Side-chain edits in a minibinder against a fungal enoyl reductase domain protein

The target is an enoyl reductase (ER) domain-containing protein from leotiomyceta, and the sequence used may be one domain of it. The site is made mostly of loops, with a short helical stretch. The binder is a helical minibinder of 79 residues.

Target sequence: MAEIEIPKQGLAGVCVNEGPDFRVEVQMVDVPEPKDGELLLRLNATGLCMSDVHFMMNDWAVPPMSTFGTKCAGHEGAGVVVKVGNNVQGWKVGDRAGIKPLWDVCHNCEECFTGRDNYCQKGVYTGLVAEGSYRQYVTSPAIYTSRIPDGVPDEVAGPIMCSASTMHRALIDSGLKAGNWVVFPGGGGGVGIQGVQLAKAMGMRPIVIDSGEAKKELCMKLGAEEFVDFKEHADVAARVKEVAGGIGAHGVLVTAYQAYKDAIPFIGDRIGGRIMCIALPPAGEINIGADPSHFAFKNLHIIGSLVGTMQDTAATLDYARRGLLQGVAEVRGISRFNESVQALRRGEVAGRIVIDFNKE

Starting binder: RDLSMAEKKQVLKNFREYVENLPNYDDGTAIFFMRMAFSAAGLDPEELIKKYLDIYQGGDPPEAKKKLLEFLDEVIAEL

All structures and outcomes here are computed, with binding judged from predicted interfaces and never measured.

At the start, helix 1 of the binder (N14, F15, Y18) lies along the target's A61–P64 loop and the helical S66 and T67. Binder helix 2 (F32, F33, R35, M36) meets target V62, P63, F68, Q121, K122 and Y125, while E46 in helix 3 forms a salt bridge with target K122. Each design is compared with the parent sequence, the best one up to that point.

Design 1. Y18→H, in helix 1, weakens predicted binding. The tyrosine lies against target A61, V62, P63 and P64 and donates a hydrogen bond to the A61 backbone. With histidine, the complex cannot be modelled reliably. The shorter ring may be unable to replace these contacts in this arrangement, and the edit is dropped.

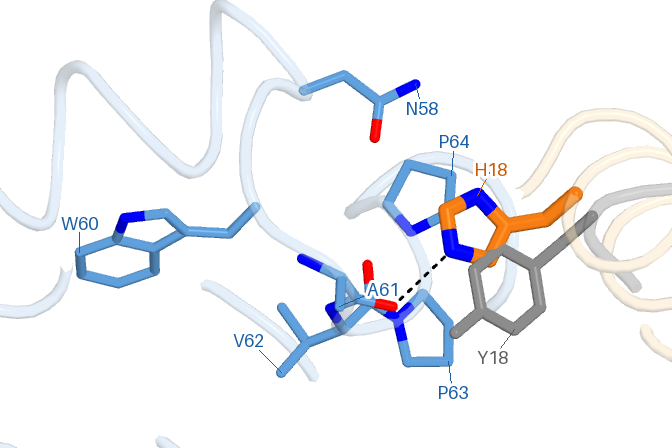
Y18→H beside target N58, W60 and A61–P64, with the old side chain in gray, the new one in orange and target residues in blue. Each close-up shows one of several predicted models, with close polar atoms joined by dashes; only those that persist from model to model count as bonds in the text.

Design 2. With A37→F, in helix 2, predicted affinity decreases sharply. The alanine only grazes target F68, and the phenylalanine variant has no dependable placement on the target. A large ring probably needs more room than this position offers, so alanine stays.

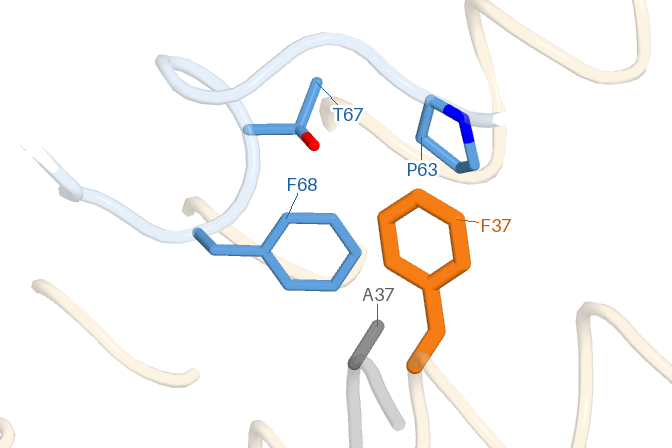
A37→F with target P63, T67 and F68.

Design 3. I49→F, in helix 3, gives weaker predicted binding. The isoleucine makes no consistent contact with the target, yet the edit leaves the binding mode uncertain. Interface contacts do not explain this, though an effect on the binder's own fold is possible. The parent sequence is unchanged.

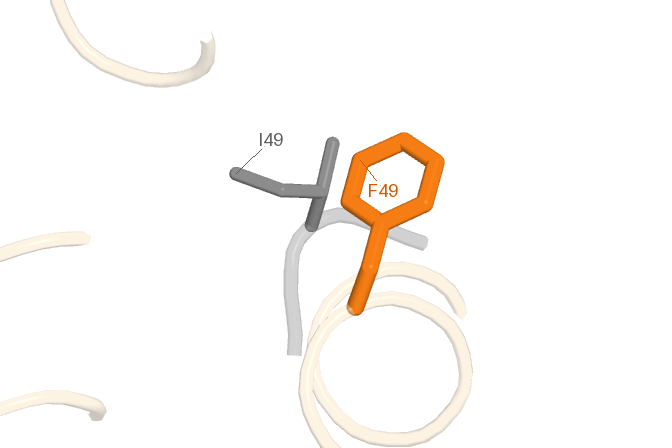
I49→F, with no target residue near enough to be drawn.

Design 4. F33→K, in helix 2, increases predicted affinity. The phenylalanine rests on target V62 and P63, whereas the lysine meets A61 and P63, presumably through the hydrocarbon part of its side chain. The binder also shifts on the target. Its N-terminal R1 now reaches target W103 and A130 and hydrogen bonds to the V129 backbone, while binder Y18 gives up A61, including its hydrogen bond, and V62. The benefit may come as much from this repositioning as from the lysine's own contacts. This design becomes the parent sequence.

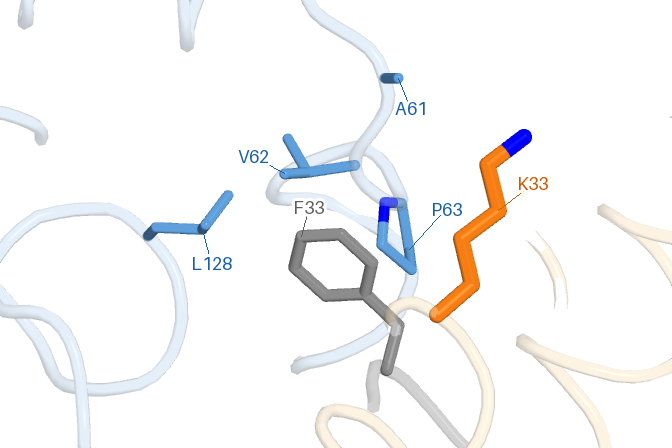
F33→K with target A61, V62, P63 and L128.

Design 5. After F15→I, in helix 1, predicted binding is weaker. The phenylalanine spans target P63 and T67, but isoleucine reaches only T67. Binder Y18 also loses P63, and helix 2 trades several contacts along the target's A61–P63 stretch. The broad ring seems to seat helix 1 better than a shorter, branched side chain does, and F15 is retained.

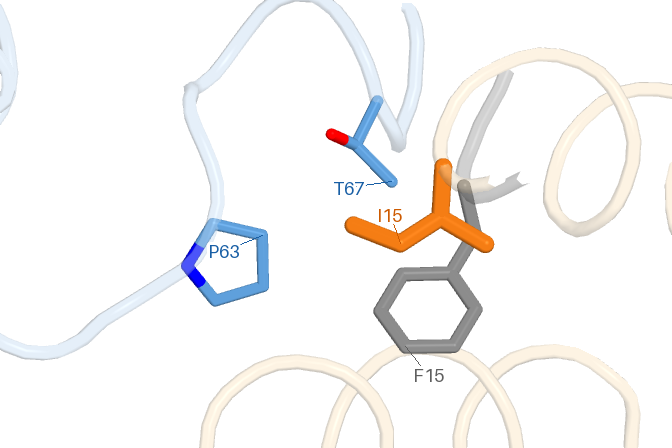
F15→I with target P63 and T67.

Design 6. Y18→H, now made alongside K33, strengthens predicted binding. The tyrosine touches target P63 and P64, and histidine keeps only P64. In helix 2, K33 gains target V62 and M36 gains P63, although binder F32 loses V62 and binder P45 loses target K122. The contrast with design 1 suggests that context decides this edit: once the tyrosine no longer bonds to A61, a smaller ring may cost little and let helix 2 settle against the loop. The parent sequence now carries F33→K + Y18→H.

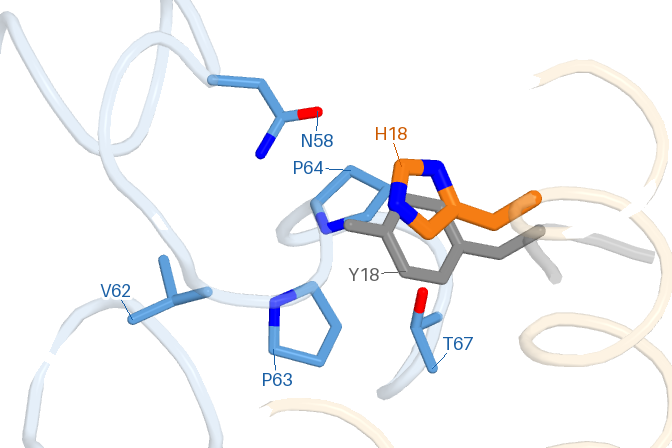
Y18→H with target N58, V62, P63, P64 and T67.

Design 7. A40→F, in helix 2, causes a large decrease in predicted affinity. Alanine touches target F68, and phenylalanine adds V129. However, binder R1 loses its hydrogen bond to the V129 backbone, the backbone of binder D2 loses its bond to target K35, and binder V11 leaves F68. The added bulk appears to displace the binder's N-terminal end, and the edit is discarded.

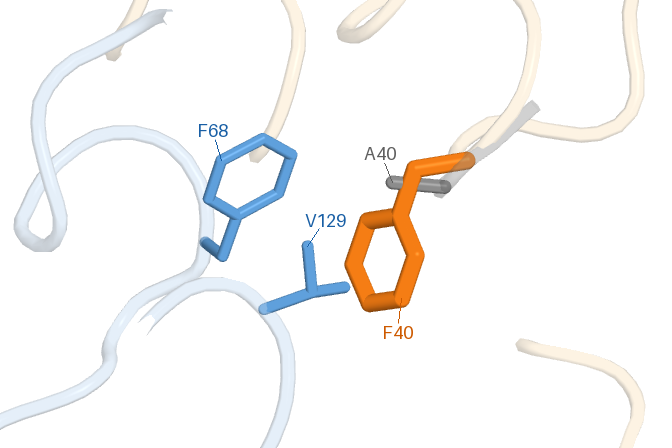
A40→F with target F68 and V129.

Design 8. With A40→R, predicted binding is weaker. Arginine likewise extends beyond target F68 to V129, and the hydrogen bond from binder R1 to V129 again disappears. Since a flexible, charged side chain and an aromatic one share this effect, size is the likely cause. A40 remains.

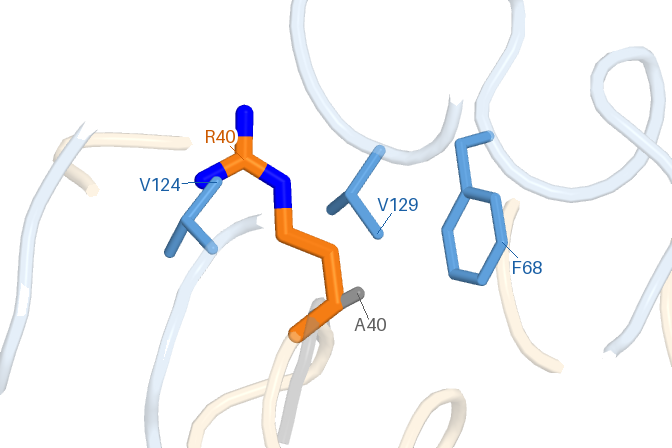
A40→R with target F68, V124 and V129.

Design 9. R1→K, in the N-terminal loop, makes predicted binding much weaker. Both residues lie against target W103, but only arginine hydrogen bonds to the V129 backbone. Because the positive charge is preserved, the reach and multiple donors of the guanidinium group are probably what matter. The parent sequence keeps R1.

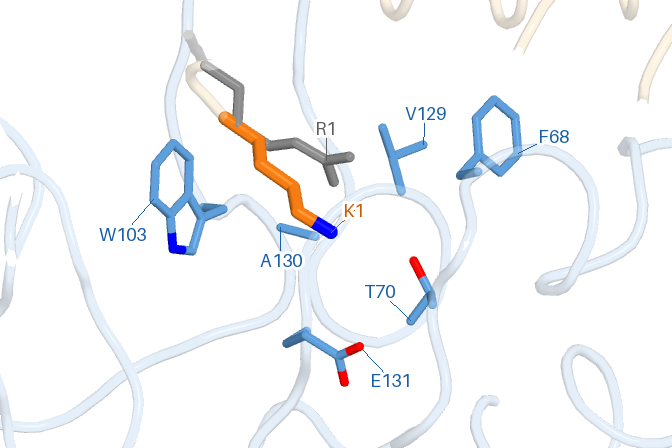
R1→K with target F68, W103, V129 and A130 among the residues drawn.

Design 10. S39→N, in helix 2, leaves predicted affinity essentially unchanged. Serine only brushes target K122, while asparagine rests against it and hydrogen bonds to its backbone. A polar bond at the edge of an interface may do little more than replace one with water. The edit is not carried forward.

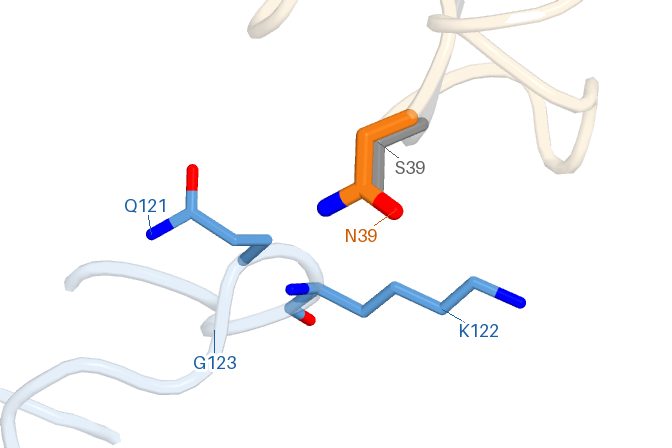
S39→N with target Q121, K122 and G123.

Design 11. For N14→S, in helix 1, predicted affinity decreases steeply. The asparagine hydrogen bonds to the backbones of target S66 and T67 and also sits against T67. The serine variant yields no trustworthy model of the complex. Its hydroxyl is probably too close to the binder backbone to substitute for the amide, and N14 is kept.

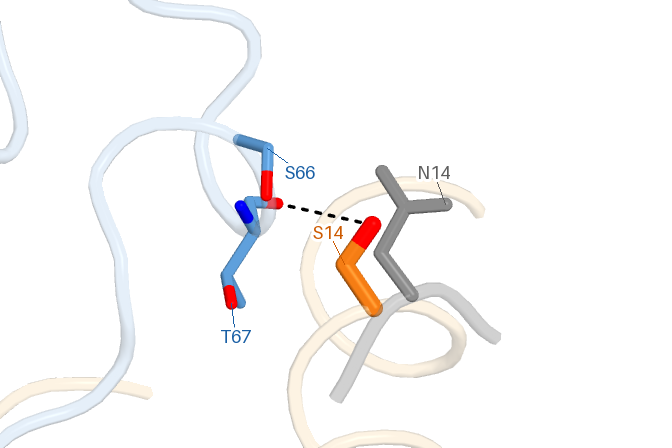
N14→S with target S66 and T67.

Design 12. N14→K makes predicted binding far weaker. Once more the binder cannot be placed with confidence. Lysine has ample length and can donate hydrogen bonds, so designs 11 and 12 together suggest that the target's S66 and T67 backbone needs the particular reach and geometry of asparagine. The parent sequence stands.

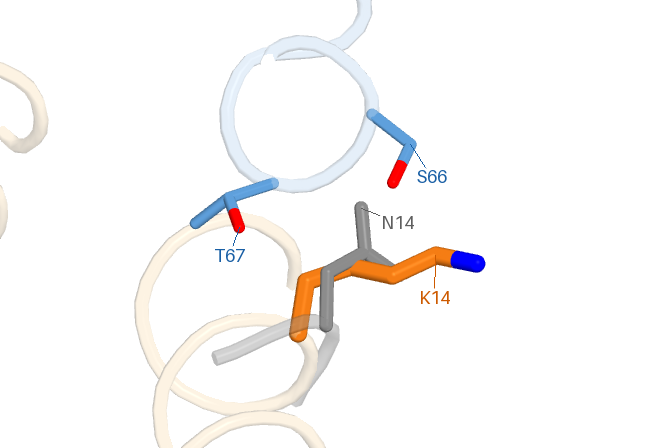
N14→K with target S66 and T67.

Design 13. With A37→V, predicted affinity increases. Where alanine scarcely reaches target F68, valine fits against both F68 and P63. The neighbouring binder residue M36 gains target V129, while binder F15 loses P63. Valine seems to fill a small nonpolar gap without the bulk introduced in design 2. It joins K33 and H18 in the parent sequence.

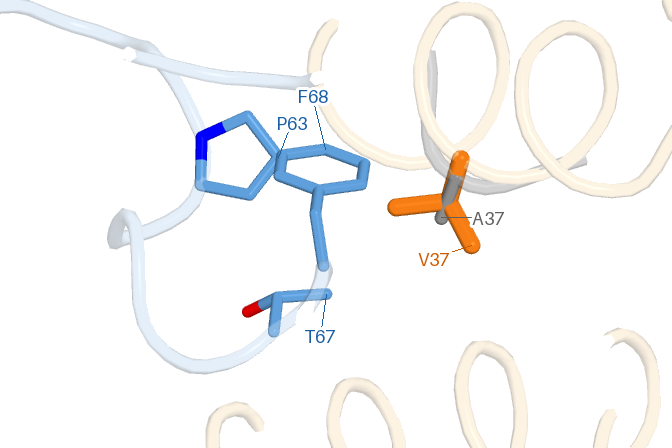
A37→V with target P63, T67 and F68.

Design 14. A40→F, this time with V37 present, gives weaker predicted binding. The ring again adds target V129 to the alanine's F68 contact. Binder R1 loses both its hydrogen bond and its close contact with V129, and binder D2 loses its bond to target K35. Competition with the N-terminus apparently persists in this background, so alanine is retained.

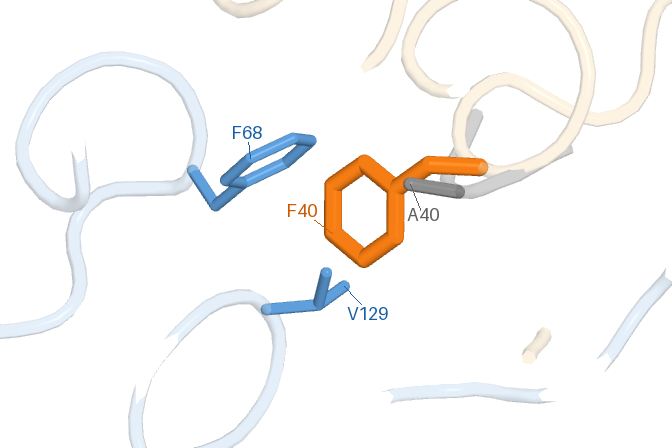
A40→F in the V37 background, with target F68 and V129.

Design 15. V37→F decreases predicted affinity sharply. Valine bridges target P63 and F68, but phenylalanine leaves F68 for A61, V62 and P63, and the binder shifts. Binder H18 gains A61 and binder F32 gains V62 and Y125, while R1 loses target W103 and V129 and D2 loses its bond to K35. As in design 2, the ring seems too large for the gap, and the edit is rejected.

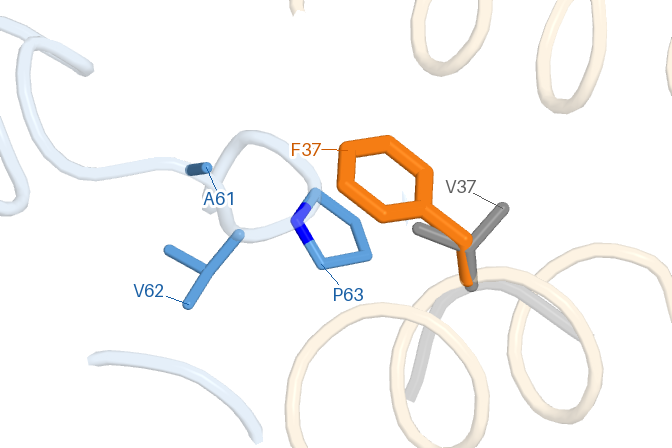
V37→F with target A61, V62 and P63, the old binder being superimposed on the new pose.

The best design overall is design 13, which combines F33→K + Y18→H + A37→V. Its predicted binding is much stronger than that of the starting binder, and its interface is modelled with confidence.

Final binder: RDLSMAEKKQVLKNFREHVENLPNYDDGTAIFKMRMVFSAAGLDPEELIKKYLDIYQGGDPPEAKKKLLEFLDEVIAEL

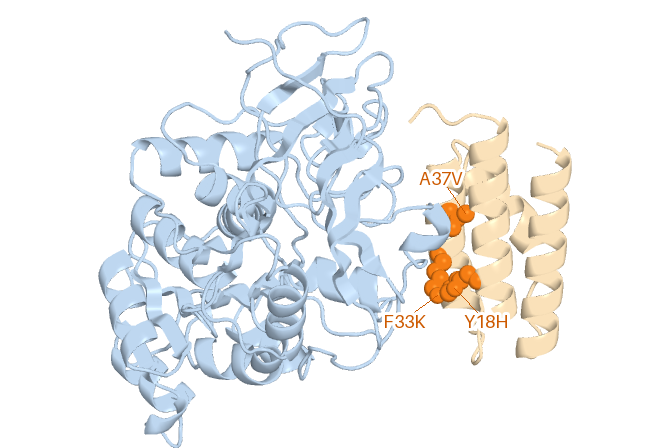
The whole final complex, with the target in pale blue, the binder in pale orange and side chains that differ from the start as orange spheres.

For this target, the predictions favor a closely fitted nonpolar centre flanked by hydrogen bonds to the target backbone. Arginine at binder position 1 anchors the N-terminus at target W103 and V129, accompanied by the D2 backbone bond to target K35. Asparagine at position 14 secures target S66 and T67. Between these anchors, binder M36 covers target V62, P63, F68, Y125 and V129, and binder V11 touches F68, although neither position is varied here. The preferred side chains elsewhere are phenylalanine at 15 against T67, lysine at 33 along A61–P63, a modest nonpolar residue such as valine at 37 between P63 and F68, and alanine at 40 against F68. Histidine at 18, beside P64, is favored only with K33 in place.

The predictions argue against phenylalanine at 37 or 49, bulky residues at 40, isoleucine at 15, lysine at 1, and serine or lysine at 14. An extra hydrogen bond to target K122 brings no evident gain, and new contacts are poor trades when they dislodge the N-terminal anchor.